Fitting a helical minibinder to a DUF4440 protein

How does a pair of helices hold on to a surface made mostly of beta strands, where greasy side chains sit among polar and charged ones? The binder has to cover the hydrocarbon while leaving the polar groups either a partner or access to water. That is the problem posed by this site on a DUF4440 domain-containing protein from Actinomadura.

The target sequence is MDFAETLISLEYELWTAMTAPTRREAFFEERLIDEGGLTVMAPLCMIDRETVLKEAAAAPPVLEFELDDPRVIRQTDDSALVVYMMTHRREGHPKLVGGVTSAYLRRDGKWWLAYHQVTPYGEA

The starting binder, 67 residues long, is MIVGMSDEDARRFLEILRSALSALEQDREEAIASGDDESPREARELRFLIQDIRQHIAALEEYLRSR

Every structure and outcome here comes from computer modelling, and none from a laboratory measurement. Each mutant is made from the baseline, the best binder so far, and compared with it. The baseline stays the same unless a mutant improves on it.

The first mutant has serine in place of Glu15 and arginine in place of Ile16, and is predicted to bind more weakly. No reliable bound structure emerges. In the baseline, Glu15 only grazes the target's Gln75, whereas Ile16 rests against the target's Gln75, Ser79 and Leu81. Putting a long, charged side chain in that seat is the likelier cause, though the substitutions are not tested apart.

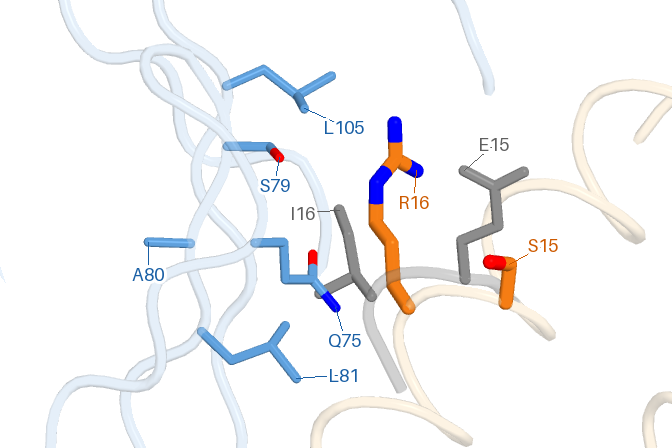
Arginine in place of Ile16 and serine in place of Glu15 near the target's Gln75, Ser79 and Leu81, with old side chains gray, new ones orange and target residues blue. Throughout, dashed lines are the polar contacts of just the one model drawn; the text follows the consensus of the predictions, so the two can differ.

With isoleucine in place of Ala23 and leucine in place of Phe48, predicted binding is about the same. Ile23 makes fuller contact with the target's Ile73. Leu48 gives up the target's Met85 but keeps its packing and backbone hydrogen bond with Tyr121. Gain and loss may cancel, and neither substitution is kept.

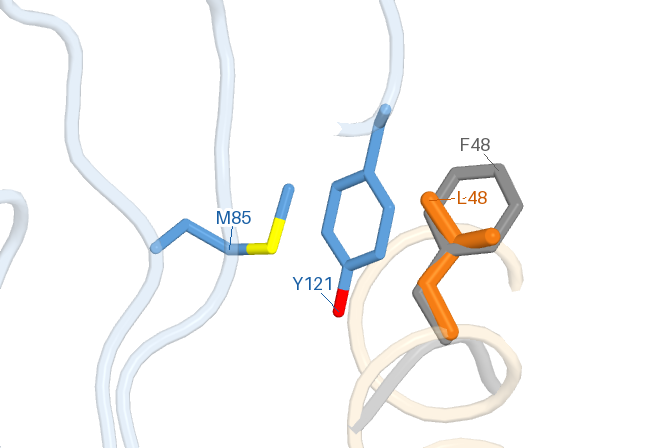
Leucine in place of Phe48, beside the target's Met85 and Tyr121.

Histidine in place of Leu17, together with alanine in place of Glu45, is predicted to bind much more tightly. His17 retains contact with the target's Leu81 and extends to Tyr115, a suitable neighbour for a polar ring. Glu45 lay against the target's Met85 but close to its negatively charged Asp68. Alanine gives up most of that packing and presumably ends the repulsion. Either could account for the gain, and both enter the baseline.

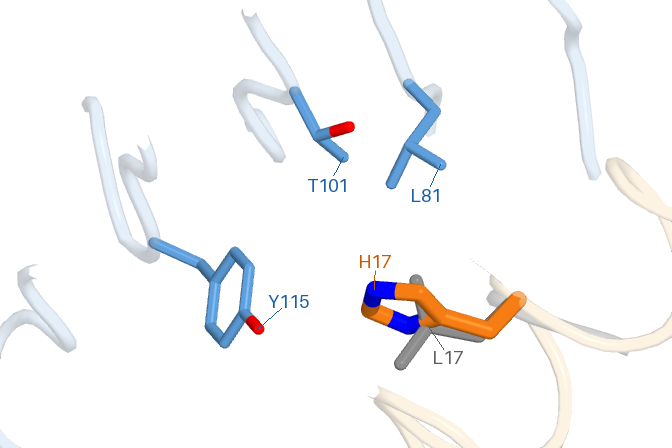
Histidine in place of Leu17, with the target's Leu81, Thr101 and Tyr115.

A mutant carrying lysine in place of Leu24 and glutamine in place of Arg41 is predicted to bind far more weakly. The model cannot place it with confidence. Leu24 covered the target's Ile73 and Val83, an oily patch ill suited to a charge, and Arg41 formed a salt bridge with the target's Asp68 that neutral glutamine cannot reproduce.

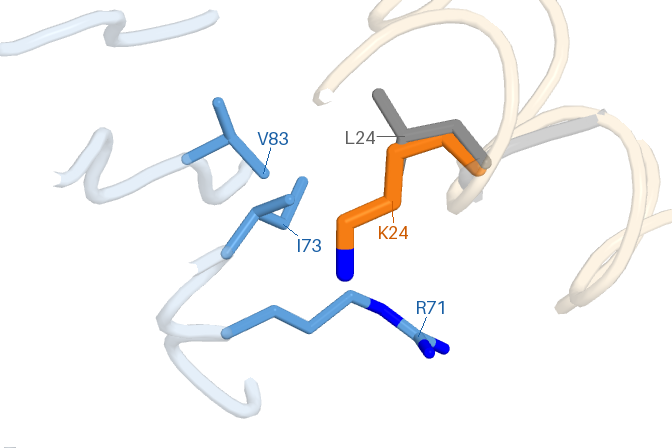
Lysine in place of Leu24, overlaid on the baseline pose near the target's Arg71, Ile73 and Val83.

Histidine in place of Arg41 and alanine in place of Leu49 give a binder predicted to bind much more weakly, with no dependable pose. The shorter, mostly neutral histidine is a poor partner for the target's Asp68. Alanine would also leave a gap where Leu49 lay across the target's Val83, Tyr84 and Met85. The two effects cannot be separated.

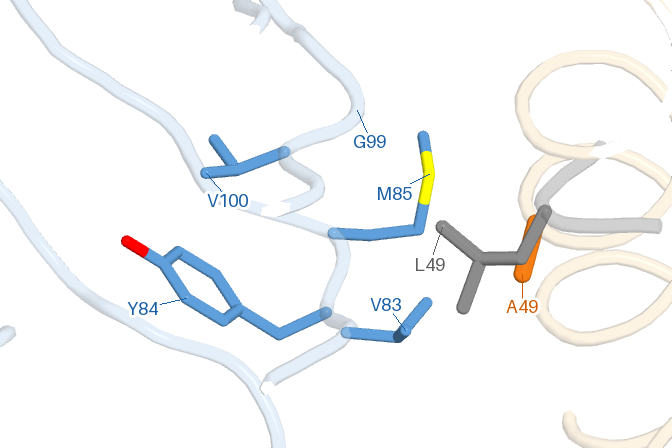
Alanine in place of Leu49, by the target's Val83, Tyr84 and Met85.

The next mutant, with asparagine in place of Met1 and phenylalanine in place of Leu24, is predicted to bind far more weakly. Met1 made backbone hydrogen bonds with the target's Leu44 and Met46, which Asn1 only brushes. Phe24 keeps the target's Ile73 and Val83 and reaches Arg71, but the binder's Leu46 leaves that arginine and its Arg12 leaves the target's Leu105. A loosened tail or a bulky ring shifting the helices may outweigh the new contacts, which include a salt bridge from the binder's Asp9 to the target's Arg107.

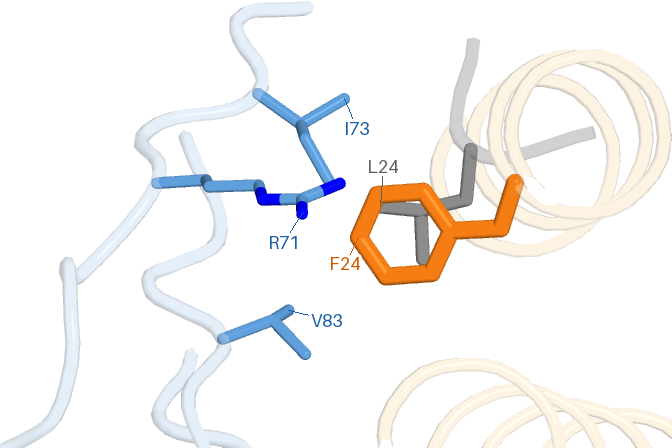
Phenylalanine in place of Leu24, with the target's Arg71, Ile73 and Val83.

Lysine in place of Arg12 plus tryptophan in place of Ala20 is predicted to bind much more weakly. The bound arrangement becomes uncertain. Ala20 sat directly against the target's Ile73 and Leu81, probably leaving too little room for a double ring. Lysine preserves the charge of Arg12 but may not reproduce its packing on the target's Leu105.

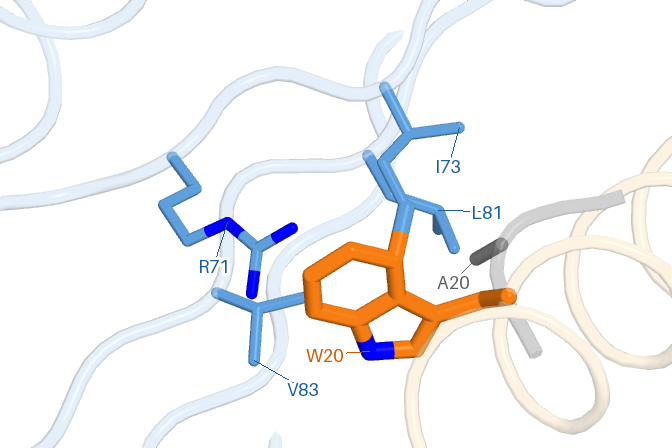
Tryptophan in place of Ala20, among the target's Ile73, Leu81 and Val83.

Given phenylalanine in place of Glu15 and leucine in place of Ala23, the binder is predicted to bind more weakly. Like their predecessors, the new side chains merely skim the target's Gln75 and Ile73, respectively. They add hydrocarbon with little apparent burial, but the contacts do not clearly explain the decline.

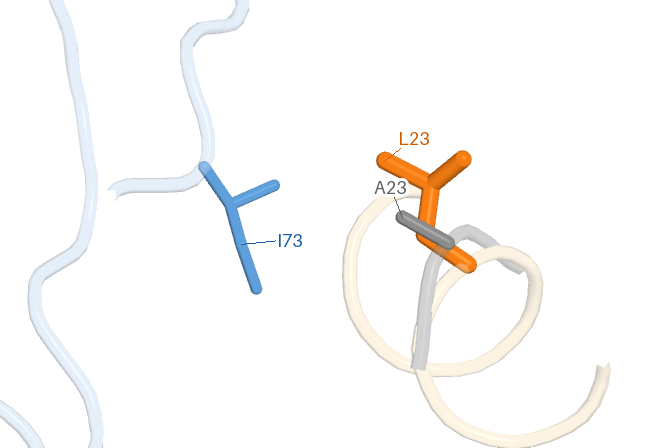
Leucine in place of Ala23, next to the target's Ile73.

Glutamate in place of Asp27, on its own, is predicted to bind far more weakly. The salt bridge with the target's Arg71 survives, but the binder's Leu24 loses contact with the target's Val83. Accommodating one extra methylene may nudge the helix away from the hydrophobic patch. Conserving a charge need not conserve the fit around it.

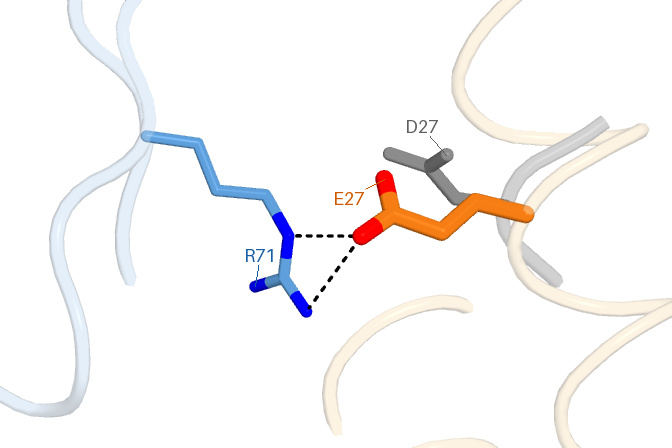
Glutamate in place of Asp27, with the target's Arg71.

With asparagine in place of Ala45 and threonine in place of Asp52, the mutant is predicted to bind more weakly. Asn45 hydrogen bonds to the target's Asp68 and packs on Met85. Thr52 keeps the hydrogen bond to the target's Tyr121 but loses aspartate's packing there and on Thr119, while the binder's Phe13 parts from the target's Tyr115. The new hydrogen bond apparently does not repay these losses.

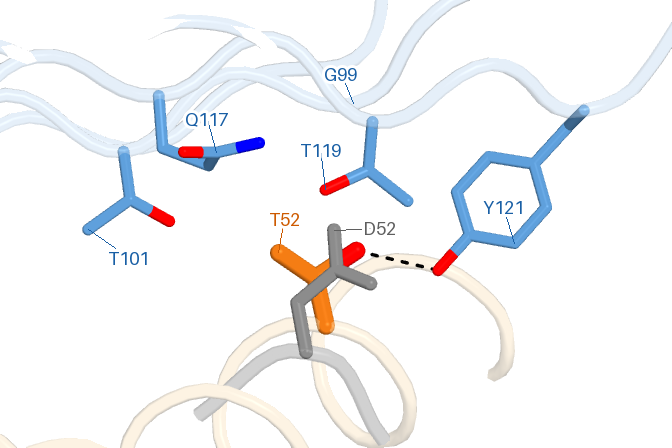
Threonine in place of Asp52, near the target's Thr119 and Tyr121.

Asparagine in place of Ile2 is predicted to bind more weakly. Isoleucine lay against the target's Met46, while asparagine makes only a glancing contact with the target's Asp48. The binder's Phe13 again loses the target's Tyr115. A hydrophobic side chain here seems to help hold the N-terminal tail against the strand.

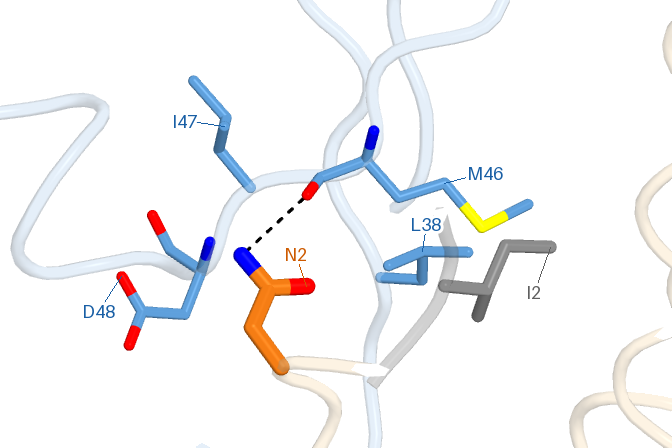
Asparagine in place of Ile2 near the target's Met46 and Asp48, with the previous binder overlaid on the mutant's pose.

Methionine in place of Ile16, paired with tryptophan in place of Ala20, is predicted to bind much more weakly. No trustworthy pose is found. Methionine stays hydrophobic but changes the shape offered to the target's Gln75, Ser79 and Leu81. Both mutants containing Trp20 fare badly, which points to crowding at the target's Ile73 and Leu81, although neither isolates it.

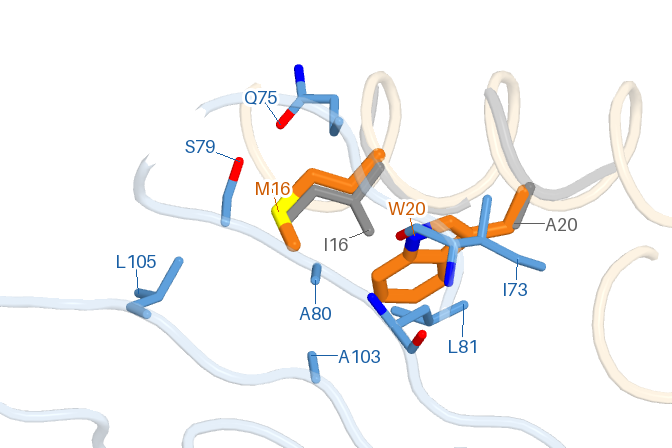
Tryptophan in place of Ala20 and methionine in place of Ile16, overlaid on the baseline pose by the target's Ile73, Gln75 and Leu81.

Tyrosine in place of Arg12 is predicted to bind far more weakly. Arginine packed on the target's Leu105 despite lying near the like charge of Arg107. Tyrosine removes that charge but finds no lasting contact with the target. The packing appears to be worth more than the repulsion costs.

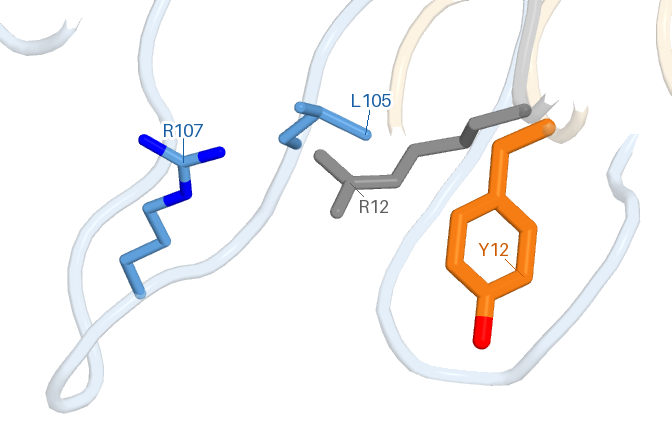
Tyrosine in place of Asp9's helix neighbour Arg12, with the target's Leu105 and Arg107.

A mutant with asparagine in place of Asp9 is predicted to bind more weakly. Aspartate scarcely touched the target's Gly36, and asparagine now packs against the target's Glu35. Removing a negative charge near a glutamate might be expected to help, and the contacts leave this result unexplained.

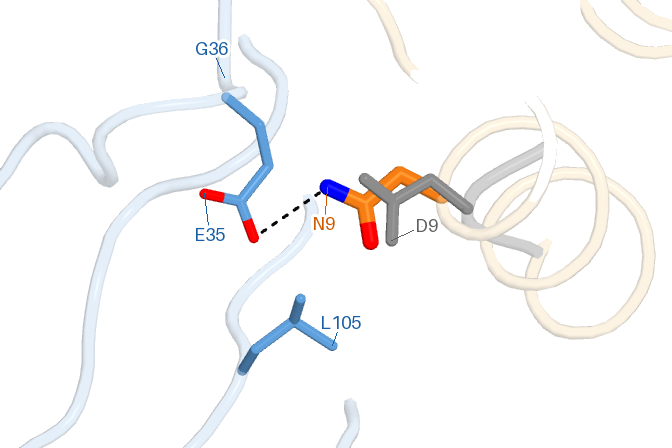
Asparagine in place of Asp9, near the target's Glu35 and Gly36.

Alanine in place of Glu15 and glutamine in place of His56 yield a mutant predicted to bind more tightly. Position 15 stays on the fringe of the target's Gln75. Gln56 keeps histidine's contacts with the target's Thr101, Tyr115 and Gln117, including the hydrogen bond to Tyr115, and adds packing on Met41 and a hydrogen bond to Thr101. A flexible amide plausibly suits these polar neighbours, though alanine, which favors helices, may contribute. Both join the baseline.

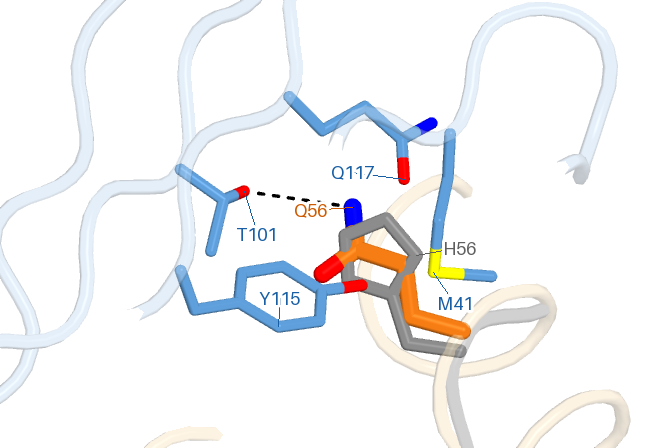
Glutamine in place of His56, among the target's Met41, Thr101, Tyr115 and Gln117.

With methionine in place of Phe48, the binder is predicted to bind more tightly. Met48 still packs on the target's Tyr121 but loses the backbone hydrogen bond to it and the contact with Met85. The binder's Gln56 also lets go of the target's Tyr115, while its Glu42 moves away from the like charge of the target's Asp69. That relief may help, but the contacts do not account well for the gain. Met48 is carried forward.

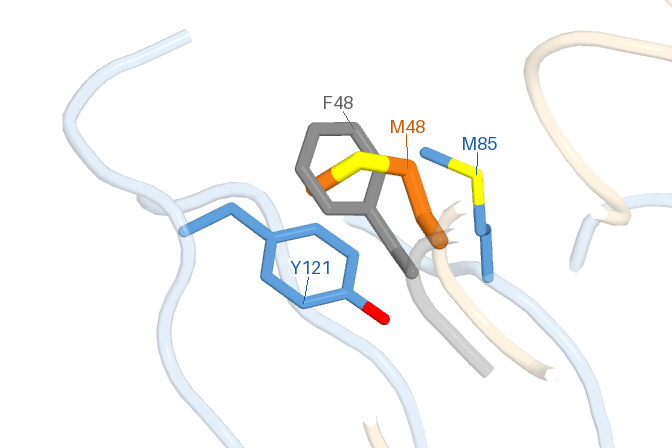
Methionine in place of Phe48, beside the target's Met85 and Tyr121.

Tryptophan in place of Ile2 with glutamine in place of Asp52 is predicted to bind more weakly. Trp2 trades the target's Cys45 for Met46 and Tyr115, and the binder's Met1 loses its backbone hydrogen bonds to the target's Asp48 and Thr51. The longer Gln52 hydrogen bonds to the target's Thr119 and Gly99 backbone but abandons Tyr121. Either disruption could outweigh the added contacts.

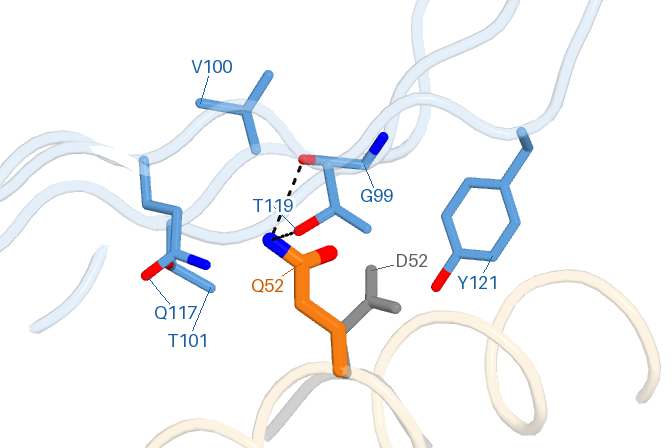
Glutamine in place of Asp52, with the target's Gly99, Thr119 and Tyr121.

The mutant with tyrosine in place of Val3 and tryptophan in place of Asp27 is predicted to bind much more weakly. Its position on the target is unresolved. Val3 packed on the target's Met46 and paired with its backbone, an arrangement a large ring may disturb. Tryptophan cannot replace the salt bridge from Asp27 to the target's Arg71.

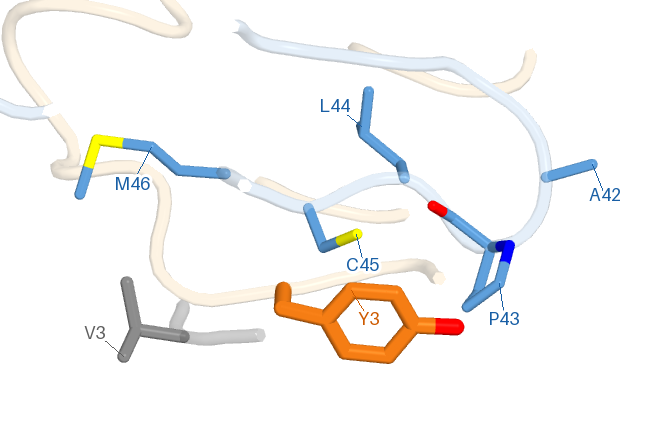
Tyrosine in place of Val3, overlaid on the baseline pose near the target's Leu44, Cys45 and Met46.

Leucine in place of Ala45 and isoleucine in place of Leu46 produce a binder predicted to bind far more weakly, without a convincing pose. Ala45 only grazed the target's Met85, and Leu46 lay against the target's Arg71. Larger residues have fitted at position 45 before, so size alone is a doubtful explanation. Isoleucine, branched close to the backbone, may instead unsettle the helix or its fit on the arginine.

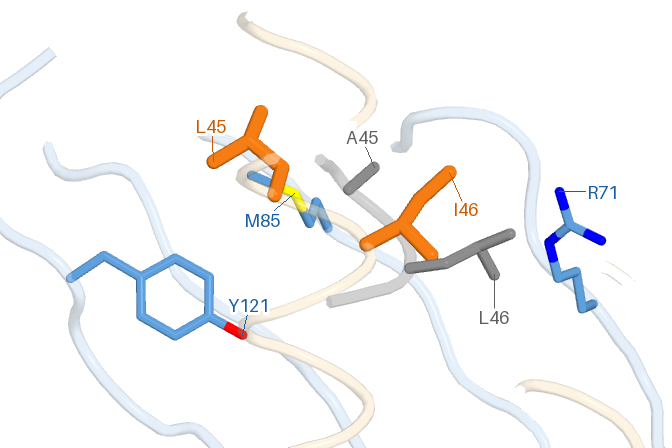
Leucine in place of Ala45 and isoleucine in place of Leu46, overlaid on the baseline pose by the target's Arg71 and Met85.

The best design carries Ala15, His17, Ala45, Met48 and Gln56. Its interface is modelled with confidence, and it is predicted to bind much more tightly than the starting binder.

Its sequence is MIVGMSDEDARRFLAIHRSALSALEQDREEAIASGDDESPREARALRMLIQDIRQQIAALEEYLRSR

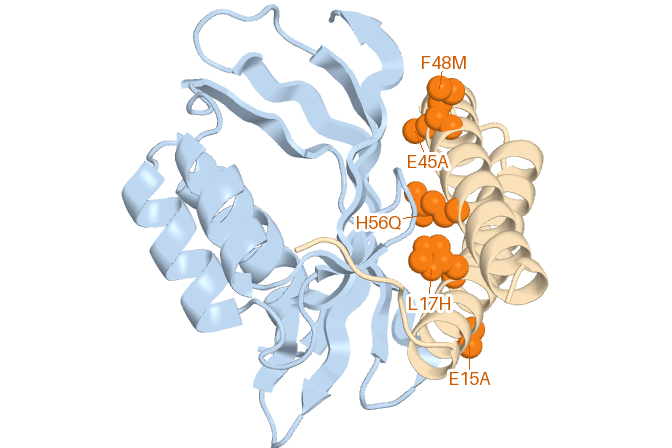
The final complex, with the target pale blue, the binder pale orange and side chains that differ from the start as orange spheres.

The predictions favor a binder that covers the target's hydrophobic strip of Ile73, Leu81, Val83 and Met85 with closely fitted side chains: isoleucine at binder position 16, a small alanine at 20, and leucines at 24 and 49. Nearby, the binder's Phe13 covers the target's Ala103 and Ala114, and its Arg12 lies on Leu105. The target's Arg71 is best met by the short Asp27, supported by the binder's Glu42 and Leu46. The tail pairs its backbone with the target around Met46 and Asp48, with isoleucine preferred at position 2.

On the more polar part of the site, the models favor the binder's His17 by the target's Tyr115, Gln56 by Thr101, and Asp52 and Met48 by Tyr121, along with alanine at positions 15 and 45. Of the substitutions kept, only Met48 is tested alone. The predictions argue against charges on the hydrophobic strip, large rings at 20 or 24, an acid facing the target's Asp68, and even slight lengthening of Asp27.